# Replacements in a nanobody against a cytochrome c domain-containing protein

The target was a cytochrome c domain-containing protein from Actinomycetota.

Target sequence: MVRKLAAVLSAALVLGACTGQPSSDATGEQIYRQICANCHGPNLEGRVGPALGPGSNAATQPDSYLETTILRGRGSMPSFRSTLDDEQVQRVISFIREVQGG

Starting nanobody, numbered sequentially along the chain: QVQLQESGGGLVQAGGSLRLSCTYSGQTSGISRMGWFRQAPGKERETVATIVIKYGITQYADAVKGRFTISRDNAKDTVYLEMNSLKPEDTAVYYCASRSRDSSSGEFTNWGQGTQVTVSS

Predicted structure:
């Protein structure tokens, strides 16, 4: 019973971090884990997508580059315009920047 | 160019509170984020808190979470740092800084002159 509940919560957290539309009040970290981490790594280290943490190309780019990349897509990265509104995009950018500076 | 002016620093006893203000002027329409930073003698400058100007989305260093609050008043072109439950280790020069949405760097590039905060035990 407890093991099943723990497994369900873990699976739901992983699935929610990778695929679904985030809640309207989700934090940037929650959005990142739900939408971005499967491709960019849970610690921004990169996987299929490039690293986003300290020392990454993203760390040297302006905020407008990150915003445009998320909203419009870039190369093999899809557009998230239909998944995230403008404020949610800024929440996830703020989380990424926190990890890059901190 | 953006000009930043900090105020509100001073001497305060441990456990006390202080509110810093930063007024920004000049070419301010391109500012995406503002931040408060601090530098203690002999240490590297460190991030304290940042805020997205348009949406008010905030971030804090772990050392100040729950004690410090960054806020903004876009009508006054001013950013605040409310510091509560101050500790001697919060003693530093506090700097306001801005980052442009379109700058070629991902770093804060415009800096104020700083305001001293001293927390006595």
């Amino acid at each position: 019973m407890v093991r099943k509940l723990a497994a369900v919560l873990s699976a739901a957290l992983v699935l929610g971090a990778c695929t679904g539309q985030p809640s309207s009040d989700a934090t940037g970290e929650q959005i990142y884990r739900q939408i971005c981490a499967n491709c960019h790594g849970p610690n921004l280290e990169g996987r299929v997508g490039p690293a986003l943490g300290p020392g990454s190309n993203a760390a040297t780019q302006p905020d407008s580059y990150l915003e445009t990349t998320i909203l419009r897509g870039r190369g093999s990265m899809p557009s998230f315009r239909s998944t995230l509104d403008d404020e949610q995009v800024q929440r996830v950018i703020s989380f990424i920047r926190e990890v890059q500076g901190g | 160019q953006v000009q930043l002016q900090e105020s509100g620093g001073g001497l305060v006893q441990a456990g006390g509170s202080l509110r810093l203000s930063c007024t920004y002027s000049g070419q301010t329409s391109g500012i995406s984020r503002m931040g408060w930073f601090r530098q203690a003698p002999g240490k590297e400058r460190e991030t304290v808190a940042t805020i997205v100007i348009k949406y008010g989305i905030t971030q804090y260093a772990d050392a100040v979470k729950g004690r410090f609050t960054i806020s903004r008043d876009n009508a006054k072109d001013t950013v605040y740092l409310e510091m509560n439950s101050l500790k001697p280790e919060d003693t530093a020069v506090y700097y306001c800084a801005s980052r442009s949405r379109d700058s070629s760097s991902g770093e804060f590039t415009n800096w104020g002159q700083g305001t001293q905060v001293t927390v006595s035990s």

All structures, and all judgments of whether binding rose, fell or held, came from computation rather than measurement.

## Round 1: Arg101 to Tyr, Gly106 to Leu

Replacing the binder's Arg101 with Tyr and Gly106 with Leu brought a predicted loss of binding against the starting design, our first template. Arg101, in CDR3, had formed a salt bridge with target Glu67, which neutral tyrosine cannot reproduce. Gly106 had only grazed the target's Ala59, Thr60, Gln61 and Arg97. The variant could not be placed reliably, so its own contacts were unknown.

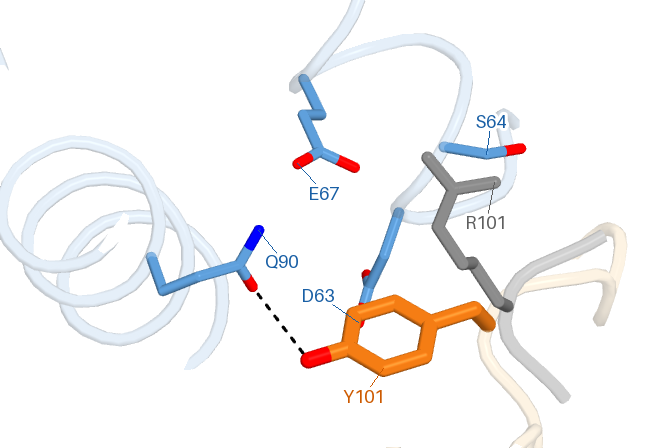
Arg101 to Tyr near target Asp63, Ser64 and Glu67, with the old side chain gray, the new one orange and target residues blue. In every panel, a dashed line is a polar contact in that particular model; the discussion ignores those that don't recur across predictions.

## Round 2: Ser103 to Phe, Gly106 to Leu

The predicted affinity with Ser103 to Phe and Gly106 to Leu trailed far behind the template's. Ser103 had just brushed target Pro62. Two bulky side chains may have crowded CDR3, though without a dependable pose that remained a guess.

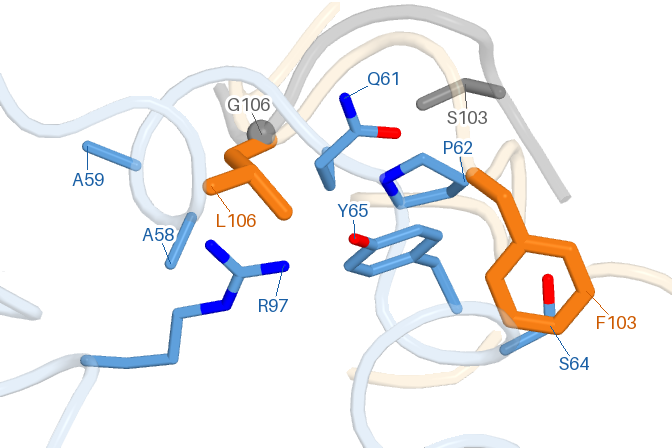
Ser103 to Phe and Gly106 to Leu, overlaid on the template's pose near target Gln61, Pro62 and Arg97.

## Round 3: Tyr55 to Phe, Gly106 to Leu

Introduced together, Tyr55 to Phe and Gly106 to Leu severely impaired modelled binding. Tyr55, in CDR2, had rested against target Asp86, Glu87 and Gln90, a polar patch that plausibly suits a ring bearing a hydroxyl. No convincing pose emerged, and the effect of losing that hydroxyl could not be separated from that of Leu106.

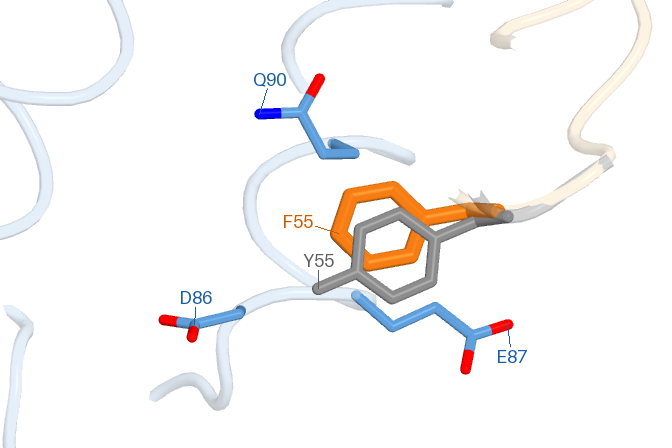
Tyr55 to Phe, overlaid on the template's pose beside target Asp86, Glu87 and Gln90.

## Round 4: Ile57 to Val, Gly106 to Glu

The variant with Ile57 to Val and Gly106 to Glu seemed, by prediction, to bind far less strongly. Ile57 had lain against target Gln90 and Arg91, where the shorter valine would cover less surface, but the variant's placement was uncertain. Every replacement of Gly106 had now accompanied a loss, suggesting a need for glycine's small size or flexibility, although none was tested alone.

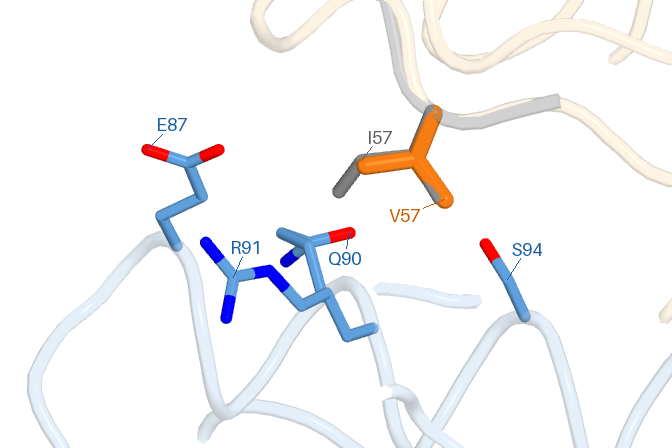
Ile57 to Val, overlaid on the template's pose near target Gln90 and Arg91.

## Round 5: Gln59 to Tyr

Gln59 to Tyr was a predicted loss for binding. The glutamine had hydrogen-bonded to the backbone of target Ser94 and leaned on Ser94 and Glu98. A large, rigid ring may fit poorly where a slender amide had sat, though no trustworthy pose was available to show it.

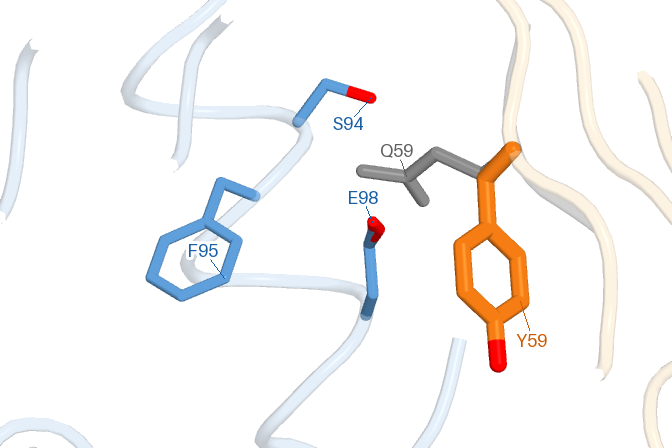
Gln59 to Tyr beside target Ser94, Phe95 and Glu98.

## Round 6: Arg33 to Gln, Ile57 to Tyr

With Arg33 to Gln and Ile57 to Tyr, we saw much looser modelled binding. The binder's Arg33, in CDR1, had made a salt bridge with target Asp63 and a hydrogen bond with Ser94. Glutamine removed the charge, while tyrosine added bulk where Ile57 had met target Gln90 and Arg91. Either could have mattered, and the complex was too uncertain to tell.

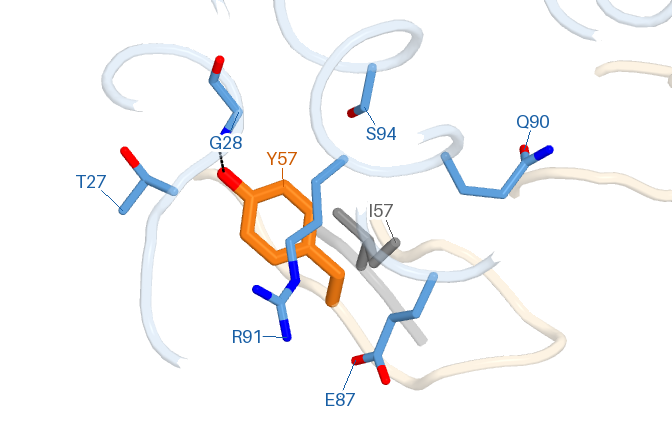
Ile57 to Tyr near target Glu87, Gln90, Arg91 and Ser94.

## Round 7: Tyr55 to Arg, Gln59 to Tyr

Taking on Tyr55 to Arg and Gln59 to Tyr cost the binder heavily in predicted binding. Arginine might look a natural partner for target Asp86 and Glu87, but the variant found no reliable pose. It fared worse than Tyr59 alone, hinting that the ring at 55 offered something a positive charge could not. The starting design remained the template.

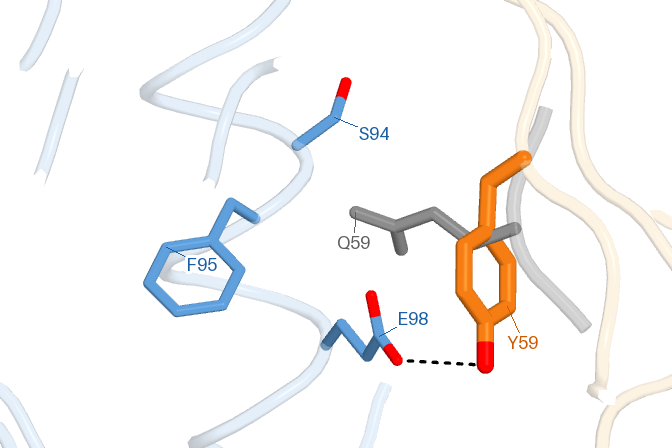
Gln59 to Tyr, shown with target Ser94, Phe95 and Glu98.

## Round 8: Ser32 to Asp

The predicted affinity conferred by Ser32 to Asp exceeded the template's. The local contacts did not explain this: a hydrogen bond to target Asp63 gave way to two negative charges close together. Elsewhere, however, binder Arg33 gained a hydrogen bond to target Gln90, and binder Ser105 settled against target Thr60 with a hydrogen bond between their backbones. The benefit may therefore have come from a small adjustment of the loops. This variant became the template.

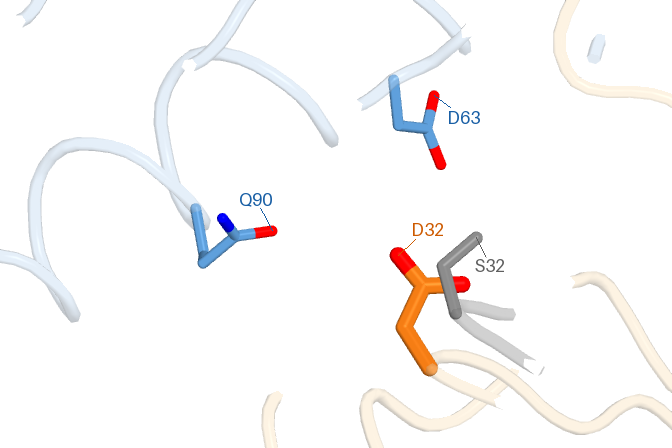
Ser32 to Asp near target Asp63 and Gln90.

## Round 9: Ser104 to Pro, Ser105 to Gly

When introduced together, Ser104 to Pro and Ser105 to Gly improved modelled binding. Pro104, like the serine before it, hardly reached target Thr60. Gly105 gave up the serine's packing on Thr60 but kept the backbone bond, and its backbone now also bonded to the target's Gln61 backbone and to Arg97. Binder Arg33 added a bond to the backbone of target Gln90.

Proline restricts a loop, while glycine allows backbone angles that other residues disfavor, so the pair may have formed a turn suited to this surface. Both joined Asp32 in the new template.

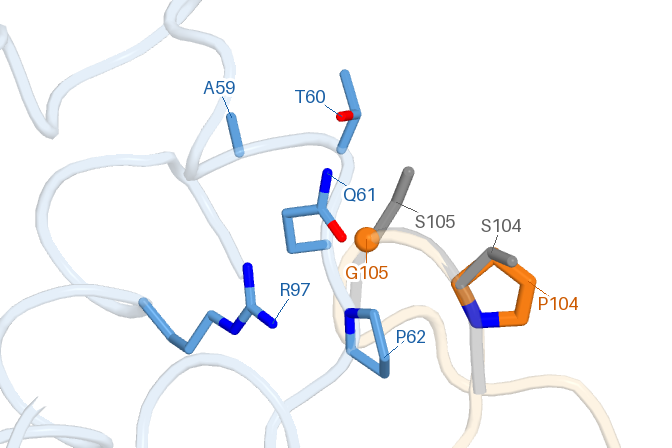
Ser104 to Pro and Ser105 to Gly beside target Thr60, Gln61 and Arg97.

## Round 10: Tyr55 to Phe, Ser103 to Asp

The variant with Tyr55 to Phe and Ser103 to Asp appeared in the model to bind less strongly than the template. The nanobody adopted a different pose. Residue 55 left the Asp86 patch for target Glu29, Phe95, Glu98 and Val99, and its backbone bonded to the target's own Arg33. Asp103 made no lasting contact, whereas the serine had skimmed target Pro62 and Asp63.

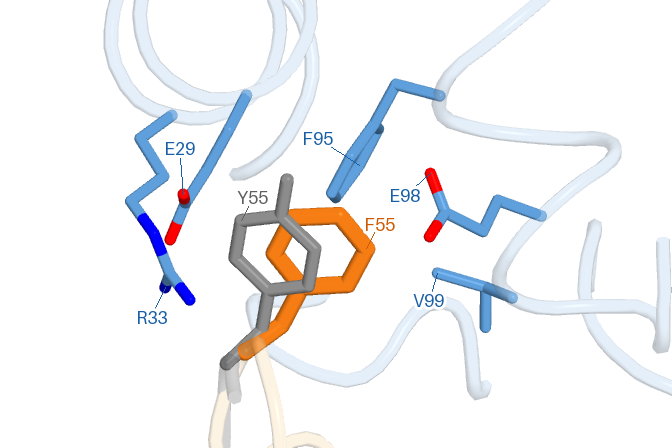
Tyr55 to Phe near target Glu29, Arg33, Phe95, Glu98 and Val99, with the template overlaid on the variant's pose.

## Round 11: Thr58 to Ala, Gly105 to Ser

Thr58 to Ala with Gly105 to Ser was a setback for predicted binding. Residue 58 had no persistent target contact in either form. The restored Ser105 packed and hydrogen-bonded at target Thr60, but the bonds to Gln61 and Arg97 disappeared. That pointed to the glycine's value, although an indirect effect of Ala58 could not be excluded.

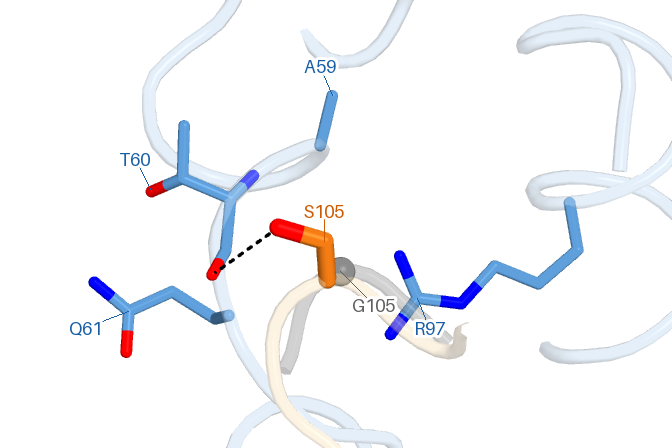
Gly105 to Ser beside target Thr60, Gln61 and Arg97.

## Round 12: Gln59 to Asn

When we introduced Gln59 to Asn, predicted binding held about steady. In this template, Gln59 also hydrogen-bonded to target Glu98. The shorter asparagine kept that bond while losing the packing and the bond to the Ser94 backbone. Given the earlier tyrosine result, a modest amide able to reach Glu98 seemed sufficient. The template kept its glutamine.

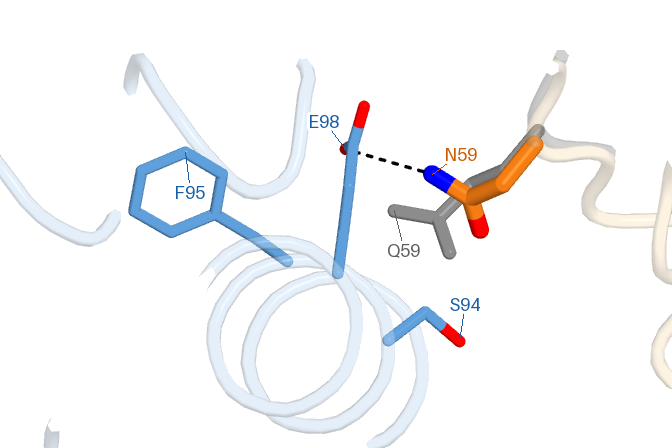
Gln59 to Asn near target Ser94, Phe95 and Glu98.

## Round 13: Tyr55 to Phe, Pro104 to Ser

Giving the binder Tyr55 to Phe and Pro104 to Ser resulted in weaker predicted binding. Ser104 lost the proline's faint contact with target Thr60, and the pose changed, with Phe55 again on target Glu29, Phe95, Glu98 and Val99. Seeing the same move with a different companion replacement suggested that the tyrosine hydroxyl helped hold the original orientation.

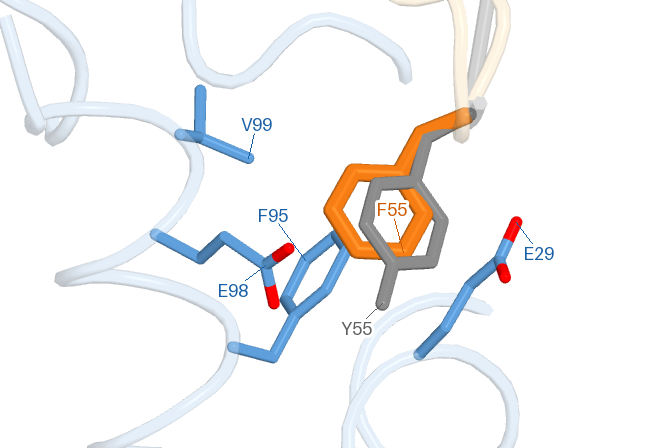
Tyr55 to Phe near target Glu29, Phe95, Glu98 and Val99, with the template overlaid on the variant's pose.

## Round 14: Tyr55 to Lys, Arg101 to Lys

The computed affinity with Tyr55 to Lys and Arg101 to Lys fell far below the template's. Lys101 kept the charge that had paired with target Glu67, though with less reach, while Lys55 removed the ring from the Asp86 patch. The variant could not be positioned with confidence, and whether lysine alone would serve at 101 stayed open.

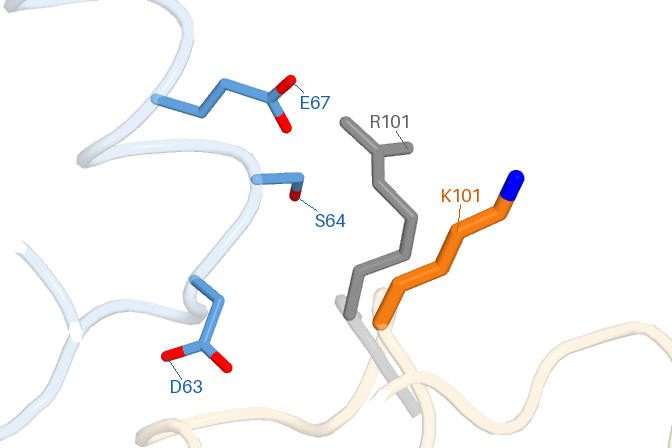
Arg101 to Lys, overlaid on the template's pose beside target Asp63, Ser64 and Glu67.

## Round 15: Arg101 to Tyr

Introduced alone, Arg101 to Tyr greatly impaired predicted binding. Tyrosine preserved the backbone hydrogen bonds to target Asp63 and Ser64, along with the packing on Ser64. Only the salt bridge with Glu67 vanished, making that charge pair the likeliest reason the arginine mattered.

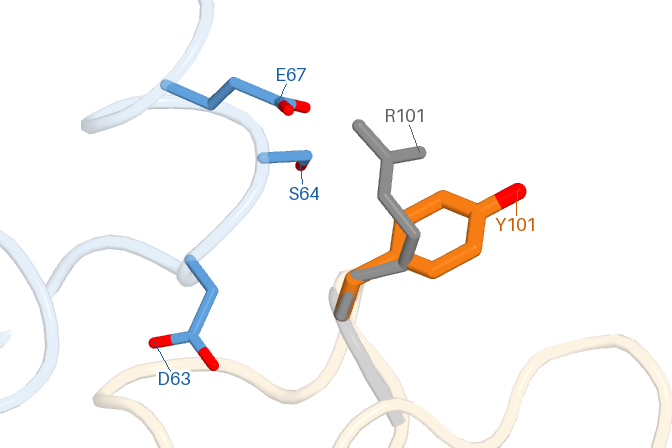
Arg101 to Tyr beside target Asp63, Ser64 and Glu67.

## Round 16: Tyr55 to Pro, Asp102 to Asn

The variant with Tyr55 to Pro and Asp102 to Asn looked, computationally, like a far weaker binder. Proline removed the aromatic ring and may have distorted CDR2. Asp102 had hydrogen-bonded to target Ser64, which asparagine could in principle still do. With no credible pose, the loss could not be apportioned.

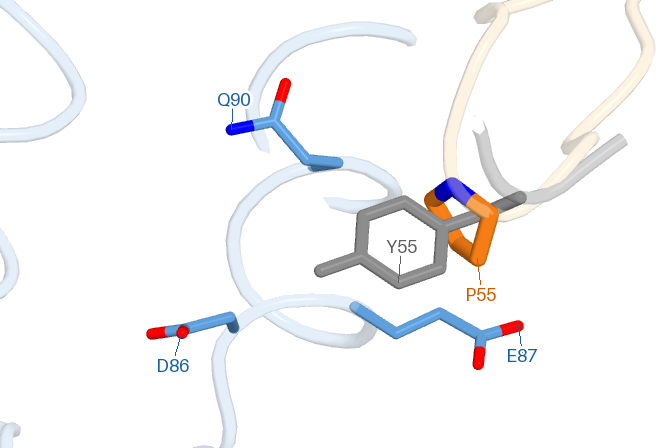
Tyr55 to Pro, overlaid on the template's pose near target Asp86, Glu87 and Gln90.

## Round 17: Tyr55 to Arg, Gly105 to Ala

Tyr55 to Arg with Gly105 to Ala was a large loss for predicted binding. Arg55 touched only target Glu87 and formed no salt bridge. Ala105, like serine, held on to target Thr60 but lost Gln61 and Arg97, suggesting that even a methyl group disturbed the turn. Hydrogen bonds also went from binder Arg33 to the Gln90 backbone, from Gln59 to the Ser94 backbone, and from the Arg101 backbone to Ser64.

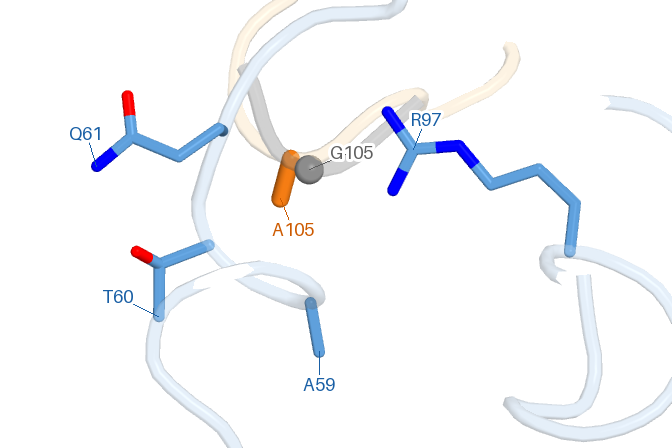
Gly105 to Ala beside target Thr60, Gln61 and Arg97.

## The final design and the target's preferences

The best design was the template from round 9, carrying Ser32 to Asp, Ser104 to Pro and Ser105 to Gly. It was predicted to bind far better than the start, with moderate confidence in its interface.

Final sequence: QVQLQESGGGLVQAGGSLRLSCTYSGQTSGIDRMGWFRQAPGKERETVATIVIKYGITQYADAVKGRFTISRDNAKDTVYLEMNSLKPEDTAVYYCASRSRDSPGGEFTNWGQGTQVTVSS

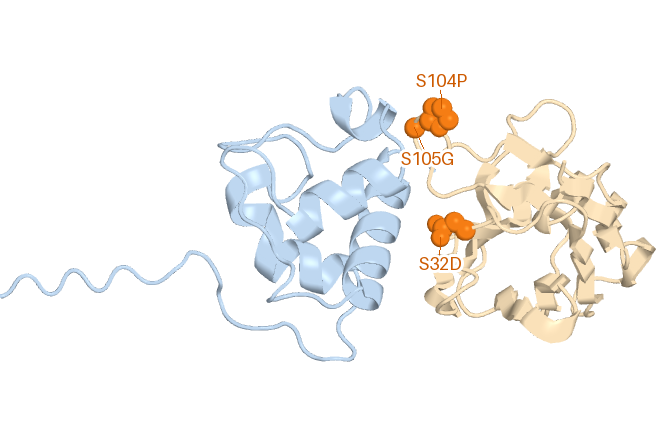
The whole final complex, with the target pale blue, the binder pale orange and side chains differing from the start as orange spheres.

The predictions favored positive charges facing the target's acidic helix residues: binder Arg101 against Glu67, which had the most direct support, and Arg33 and Arg99 against Asp63. Aspartate was nonetheless preferred to serine at binder position 32, probably for indirect reasons.

Along the target helix from Asp86 to Glu98, they favored tyrosine at binder position 55, isoleucine at 57 and an amide, glutamine or asparagine, at 59. Against the target's Thr60, Gln61 and Arg97, they favored a close backbone approach by Gly105, preceded by Pro104.

The changes to avoid were tyrosine at 59 or 101 and, on the evidence of paired replacements only, giving up Arg33, Tyr55 or Ile57, adding bulk at 103, or putting a side chain on Gly105 or Gly106.